Student: A tryptophan sits on a loop at this target's binding site. What protein is it part of, and what binder do we start with?

Tutor: The target is a DUF4174 domain-containing protein from Algoriphagus, possibly a single domain of it, and the binder is a 75-residue minibinder. All structures and binding outcomes here come from computation, with nothing measured.

Student: For reference, the target sequence is: MKLFIIFAFMLISIPFSKKQLNDFKWENRLIVTFDIPKNYFESVNPSDLKERKLLFFAFESGNLINSNFKGEIDQSEFLKLHEKYGSEYFLIGLDGGIKSMGQSKDFSLEKLIKQIDSMPMRQSELKKKTDGIK

And the starting binder is: MDEAALRELKEIVREALRHYRGPPQPLPPFDFKSATPEQVLDFFKKHVDDPGTYPATLAEVLLEEYGITEAELEQ

Predicted structure:
């Protein structure tokens, strides 16, 4: 009886944790923006983002205003990127490393997607898909 | 090198090896002996998943500089 109850409680409590930046390592690539016009993500096909394991987090005036992530994040940790580097956009790879960053005037979602597609891990994902290895 | 940094280096190379391999290739010169743990981590993060760099090269660095074998990476 007691072991069954403990198991059930463990299953119930897992889904409500706030995600830190490091919690996305090896799960998703991230684009994090600060005070960049938010509507450019609205024109992107959601399947193109999902195919690349790509999540975006658009911040404006210190608040998350748009994202394709369904859960909750620790927003203060994400804001520290902007505070530490002074950059308005960041591309974070699967390893958690900053692969690209810069200012609003140099931001291009198309360029960042092309950069992702040049990455060896992205190329490996495409080969596994083509070869039918799943 | 502290234990937390070493653990992260192993994770980076281990996970990269799950996705792609390749023959070892030279990396830019880097002074691992005088570098701080943060500097070593930044070097690995700059080169992992970068066109022209293969995880086998980074695995060779782990063996040469820190004595970490490929078997240990698979744990």

How do they meet?

Tutor: The tryptophan is the target's Trp26. The binder's first helix lies against it and its neighbor Lys25, then reaches Met121 and Ser124. The binder's second helix and the following loop meet the target around Asp95 to Lys99 and Ser118 to Met121. Each trial mutates the running best binder, initially the starting design, and is compared with it.

Student: What happens with p.Glu11Ile and p.Tyr20His?

Tutor: Computed binding goes down sharply. Glu11, in the first helix, forms a salt bridge with the target's Lys25 and a hydrogen bond with Trp26, neither possible for an isoleucine side chain. Tyr20, in a loop, packs on the target's Pro120 and Met121, where histidine offers a smaller ring. The variant has no reliable pose, so its new contacts are unknown, and either mutation could be responsible.

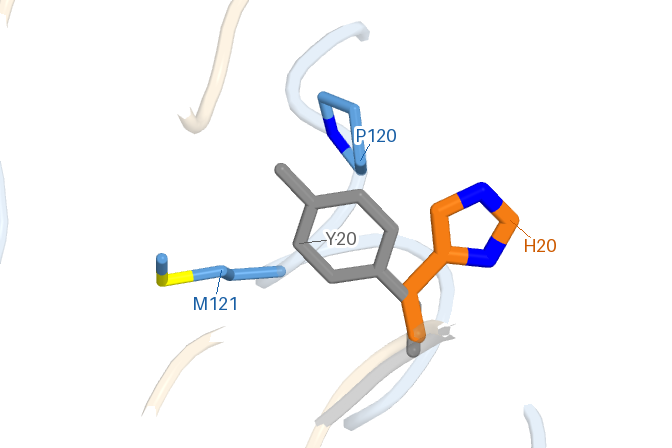
The p.Tyr20His mutation near Pro120 and Met121, with the old side chain gray, the new one orange and target residues blue. In every panel, a dashed line is a polar contact in that particular model; the text goes by what most predictions agree on, which may be fewer bonds.

Student: How about p.Glu8Lys with p.Glu15Ile?

Tutor: This is a much poorer predicted binder, with no dependable placement. Both positions are in the first helix. Glu8 pairs with the target's Lys25, so lysine may turn attraction into repulsion. Isoleucine also puts a branched side chain where Glu15 rests on Trp26, and the effects cannot be separated.

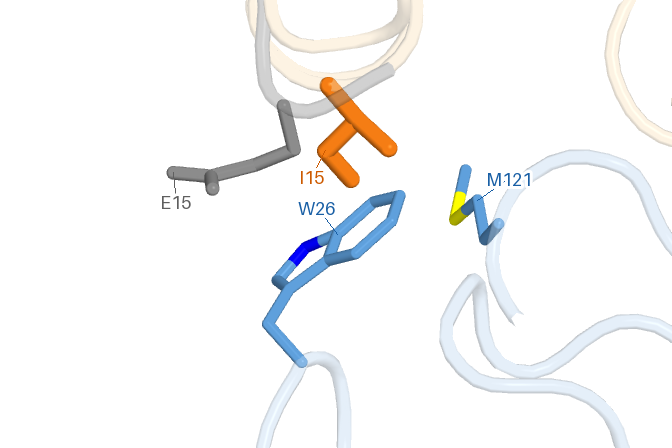
The p.Glu15Ile mutation near Trp26 and Met121, overlaid on the earlier pose.

Student: And p.Glu15Lys with p.Val48His?

Tutor: The pair underperforms badly in silico and leaves the pose uncertain. Lysine reverses the charge facing the target's Trp26. Val48, in the loop after the second helix, packs on the target's Asp95 while its backbone hydrogen-bonds to Lys99. Histidine might be too bulky there.

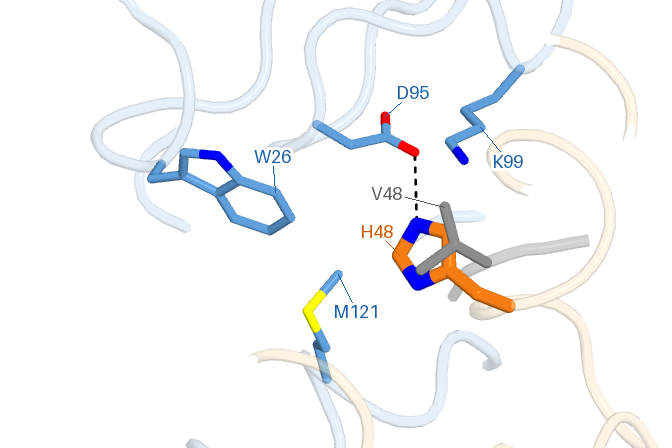
The p.Val48His mutation amid Trp26, Asp95, Lys99 and Met121.

Student: What do p.Glu8Asp and p.Lys45Glu do?

Tutor: They are predicted to weaken binding greatly, with no clear docking. Aspartate keeps the charge but may not reach the target's Lys25. Lys45, in the second helix, lies on the target's Gly97 and makes a backbone hydrogen bond to Lys99; glutamate would bring negative charge near Asp95.

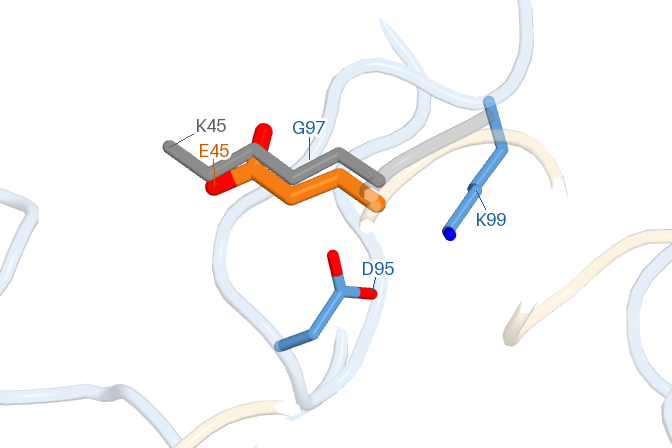
The p.Lys45Glu mutation near Asp95, Gly97 and Lys99, overlaid on the earlier pose.

Student: What about p.Pro51Tyr alone?

Tutor: It is predicted to be highly damaging. Pro51 is a loop residue resting against the target's Ser118. No trustworthy pose emerges, perhaps because tyrosine is too large or because the loop needs proline's rigidity.

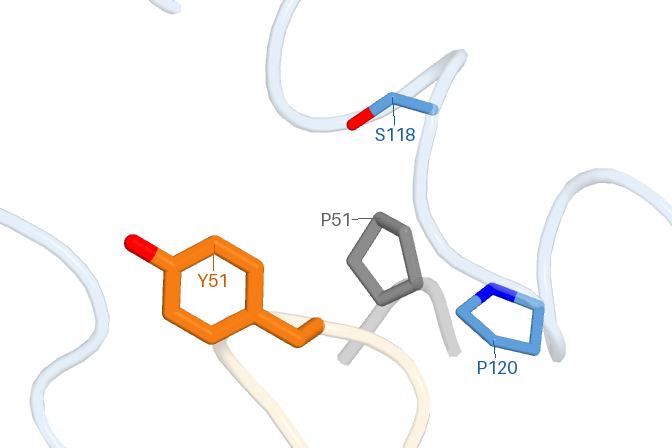
The p.Pro51Tyr mutation beside Ser118 and Pro120, overlaid on the earlier pose.

Student: And p.Pro51Gln at the same position?

Tutor: Again computed binding falls steeply, and the placement is unresolved. Since both a flexible polar side chain and an aromatic one fare poorly, I infer that proline's compact, backbone-constraining ring matters beside the target's Ser118.

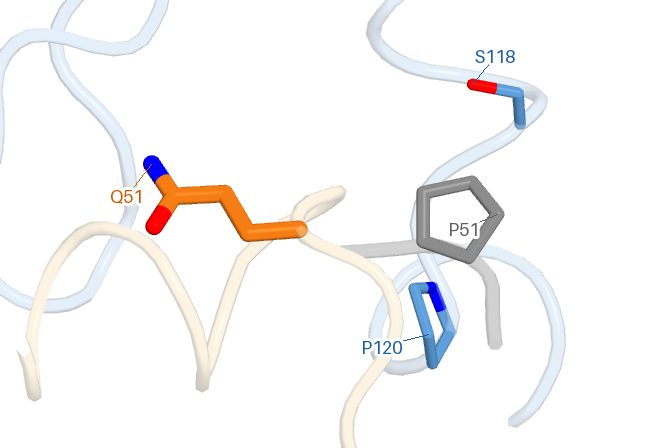
The p.Pro51Gln mutation beside Ser118 and Pro120, overlaid on the earlier pose.

Student: How does p.His19Val fare with p.Glu38Lys?

Tutor: The variant is a far poorer predicted binder, without a credible pose. His19, in the first helix, packs on the target's Met121 and makes a backbone hydrogen bond to Ser124; valine offers less surface. Glu38, in the second helix, only grazes the target's Lys84, but lysine could repel it.

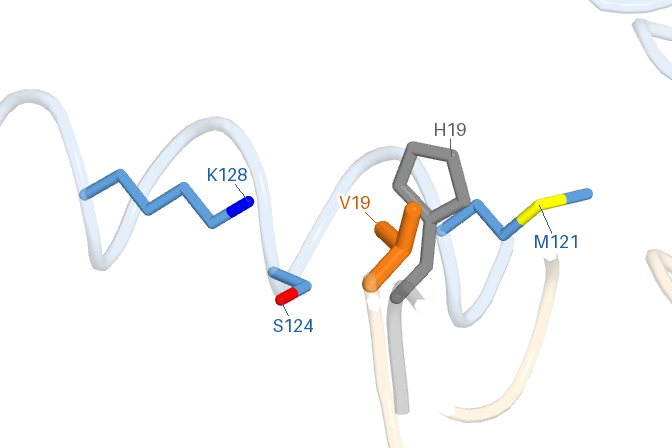
The p.His19Val mutation near Met121, Ser124 and Lys128.

Student: What comes of p.Glu15Arg and p.Lys45Arg?

Tutor: They outperform the starting design in silico and become the running best. Arg15 still packs on the target's Trp26, and arginine's flat, charged end generally suits aromatic rings. Arg45 keeps the Gly97 packing and the backbone bond to Lys99, although it sits near the like-charged Lys25. Meanwhile, the binder's Glu11 loses its salt bridge to Lys25 and hydrogen bond to Trp26. These contacts don't clearly explain the gain, and neither mutation can take sole credit.

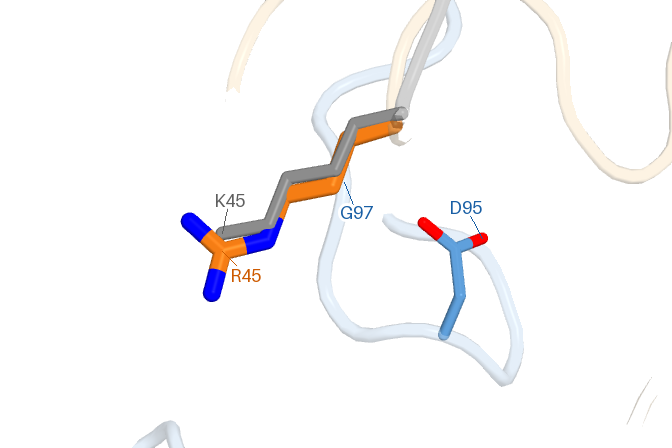
The p.Lys45Arg mutation near Asp95 and Gly97.

Student: What about p.His19Phe with p.Asp50Arg?

Tutor: Together they are predicted to strengthen binding, so both join the running best. Phe19 retains histidine's contacts with the target's Met121 and Ser124 and adds packing on Trp26 and Leu94, greasy surroundings that suit a nonpolar ring. In the loop, Asp50 only brushes the target's Pro120, while Arg50 brushes that and Lys99. Phenylalanine looks the likelier contributor, but this trial doesn't isolate it.

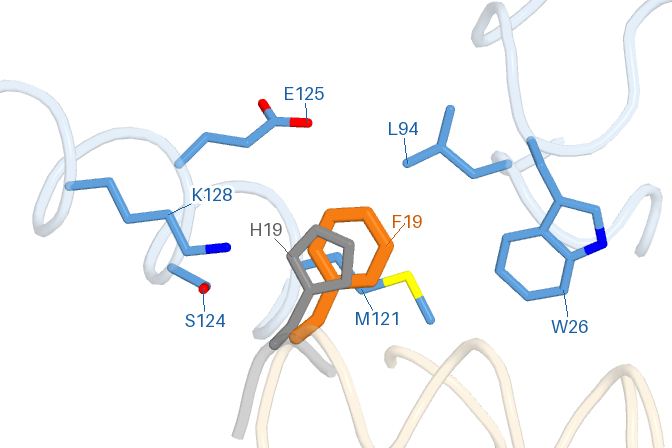
The p.His19Phe mutation amid Trp26, Leu94, Met121, Ser124, Glu125 and Lys128.

Student: And p.Val48Tyr?

Tutor: It underperforms by a wide margin in silico, with no settled pose. Valine fits against the target's Asp95, and its backbone reaches Lys99. A large ring probably crowds that approach, as histidine may have done.

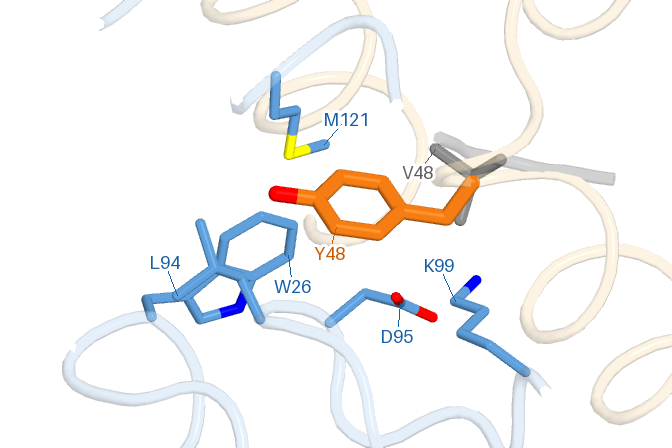
The p.Val48Tyr mutation near Trp26, Leu94, Asp95, Lys99 and Met121, overlaid on the earlier pose.

Student: What does p.Arg18His do?

Tutor: Computed binding goes up, and the mutation enters the running best. Arg18, in the first helix, hardly meets the target's Lys128, whereas His18 makes a backbone hydrogen bond to it. Removing a positive charge may ease the approach, though a backbone contact says little about why histidine itself helps.

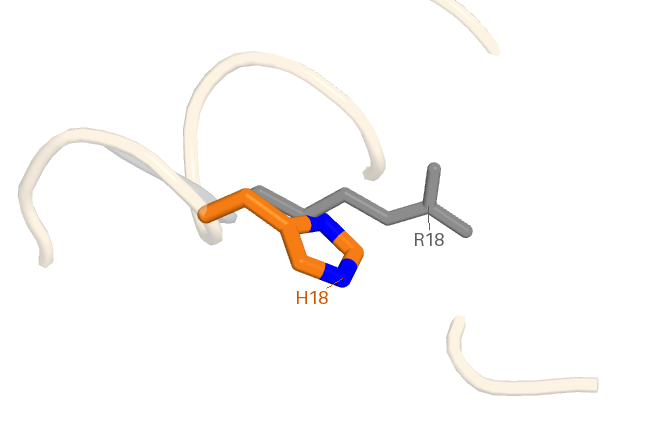
The p.Arg18His mutation, with no target residue close enough to be drawn.

Student: How do p.Glu8Tyr and p.Asp49Phe fare?

Tutor: They are predicted to be severely damaging, and the pose is in doubt. Tyrosine cannot keep Glu8's salt bridge to the target's Lys25. Asp49, in the loop, packs on the target's Met119 and Met121 and hydrogen-bonds to the Met121 backbone, a bond phenylalanine's ring cannot make.

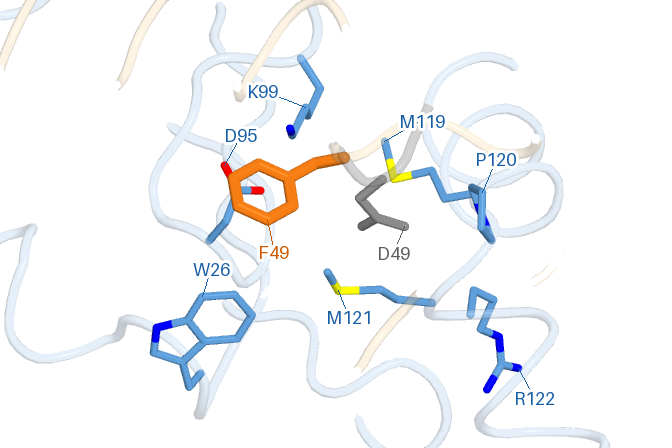
The p.Asp49Phe mutation near Asp95, Lys99, Met119 and Met121, overlaid on the earlier pose.

Student: What about p.Asp49Glu by itself?

Tutor: Predicted binding drops heavily, with no convincing placement. Charge alone is apparently insufficient: the extra carbon may carry the carboxylate past the spot where aspartate bonds to the target's Met121 backbone.

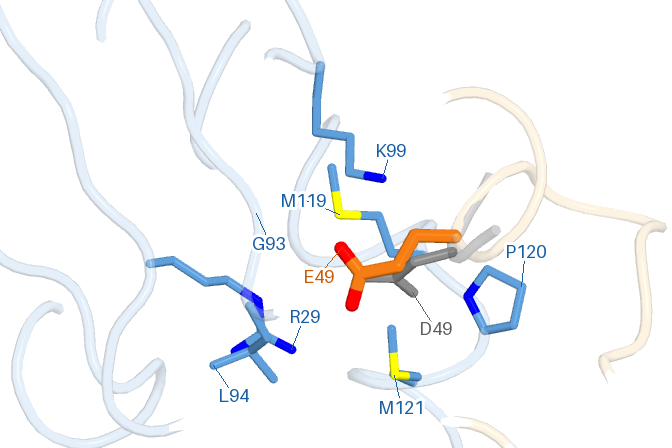
The p.Asp49Glu mutation near Leu94, Lys99, Met119, Pro120 and Met121.

Student: And p.Phe19His with p.Val48Phe?

Tutor: That makes a much poorer predicted binder, lacking a reliable pose. Histidine may give up some of Phe19's packing, which now also includes the target's Glu125. But earlier designs dock with His19, so I suspect the ring at position 48 more, given the result with tyrosine there.

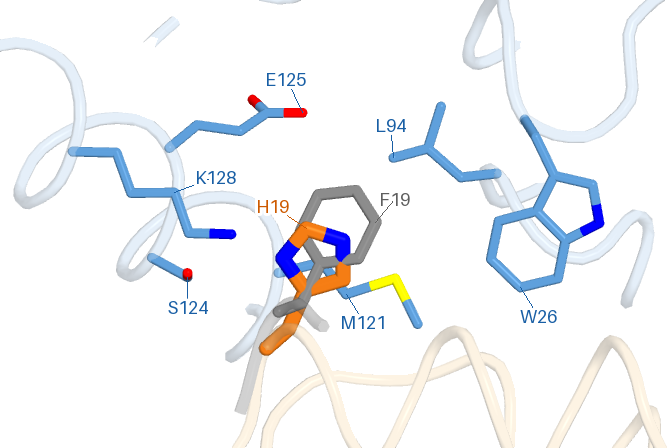
The p.Phe19His mutation near Trp26, Leu94, Met121 and Ser124, overlaid on the earlier pose.

Student: What happens with p.Asp49Ile?

Tutor: It is predicted to weaken binding drastically, leaving the docking undefined. Isoleucine removes a negative charge near the target's Asp95 and might seem suited to the methionines. However, its side chain cannot hydrogen-bond to the Met121 backbone, which probably matters more.

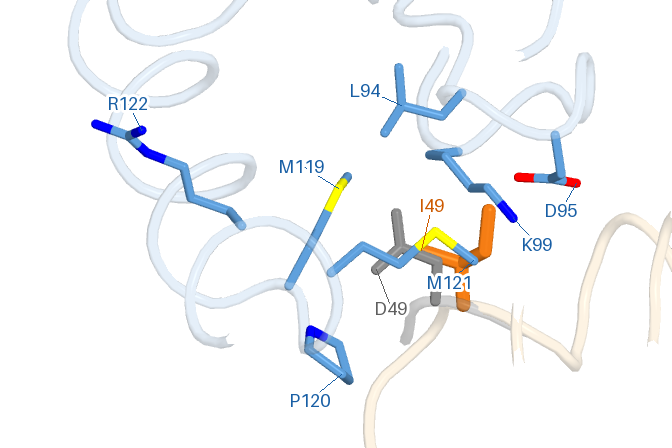
The p.Asp49Ile mutation near Asp95, Met119 and Met121, overlaid on the earlier pose.

Student: How about p.Asp49Tyr with p.Pro51Phe?

Tutor: Computed binding goes far down, and no firm pose results. Bulky rings replace both the short aspartate at the target's Met121 and the proline at Ser118. Each position is sensitive alone, so either mutation might suffice.

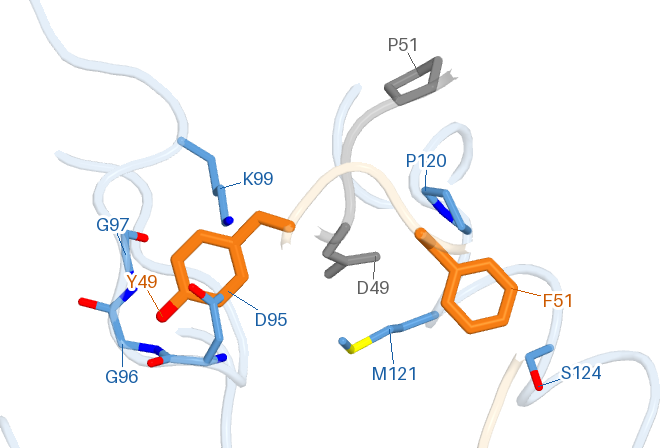
The p.Asp49Tyr and p.Pro51Phe mutations near Asp95, Lys99, Pro120 and Met121, overlaid on the earlier pose.

Student: And p.Glu11Tyr with p.Arg45Ala?

Tutor: These strongly underperform the running best in silico, with an uncertain placement. Glu11 now only skims the target's Trp26, though tyrosine could crowd it. Alanine removes the charge near Lys25 but also the long side chain lying over Gly97. Which matters more is unclear.

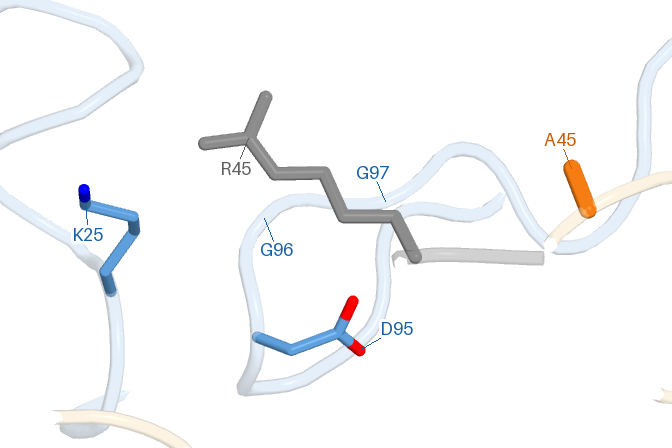
The p.Arg45Ala mutation near Lys25, Asp95, Gly96 and Gly97, overlaid on the earlier pose.

Student: What does p.Ala16Glu do?

Tutor: The mutation is predicted to be very damaging, and gives no dependable pose. Ala16, in the first helix, just touches the target's Trp26 and Met121. Glutamate would likely force bulk and charge into a tight, nonpolar space.

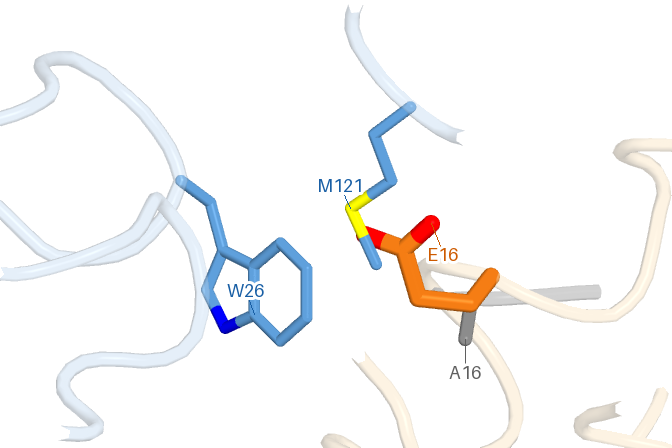
The p.Ala16Glu mutation beside Trp26 and Met121, overlaid on the earlier pose.

Student: And p.Ile12Val with p.Phe19Asn?

Tutor: Predicted binding is far weaker, and the pose is unresolved. Valine trims a first-helix residue that scarcely reaches the target's Trp26. Small, polar asparagine would sacrifice Phe19's broad packing on Trp26, Leu94 and Met121, the likelier cause, though the two aren't separated.

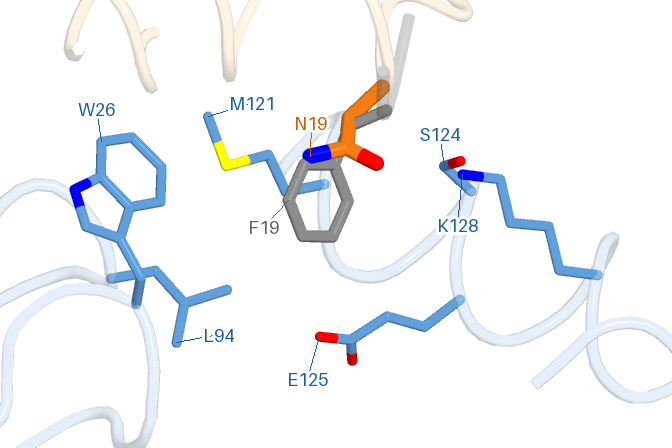
The p.Phe19Asn mutation near Trp26, Leu94, Met121 and Ser124, overlaid on the earlier pose.

Student: Which design is best overall?

Tutor: The one carrying p.Glu15Arg, p.Arg18His, p.His19Phe, p.Lys45Arg and p.Asp50Arg. It is a far better predicted binder than the start, with a confidently modelled interface. In that model, Glu38 forms a salt bridge with the target's Lys84, and Arg50 packs on Lys99 despite their like charges and hydrogen-bonds to the backbone of Ile98 and Lys99.

Its sequence is: MDEAALRELKEIVRRALHFYRGPPQPLPPFDFKSATPEQVLDFFRKHVDRPGTYPATLAEVLLEEYGITEAELEQ

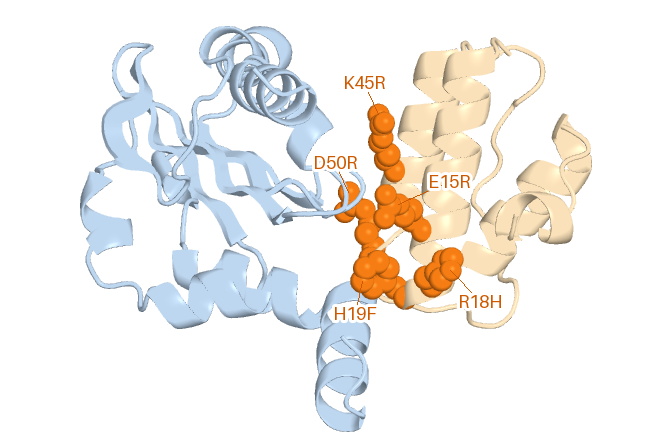
The whole final complex, with the target pale blue, the binder pale orange and side chains that differ from the start as orange spheres.

Student: So what does this target want from a binder?

Tutor: The predictions favor covering the target's Trp26, Leu94 and Met121 with a nonpolar ring at binder position 19, flanked by little Ala16, Arg15 on the tryptophan and Tyr20 on Pro120 and Met121. They prefer histidine to arginine at 18, near Lys128. They also retain glutamates at 8 and 38, facing the target's Lys25 and Lys84, and a long, basic side chain at 45 over Gly97, though evidence for these, and for positions 15, 19, 20 and 50, comes from paired mutations.

The clearest predicted preferences lie in the binder's loop: compact Val48 against Asp95, short Asp49 bonding to the Met121 backbone, and rigid Pro51 against Ser118. They argue against rings at 48, lengthening Asp49 or making it nonpolar, replacing Pro51, and putting a larger, charged side chain at 16.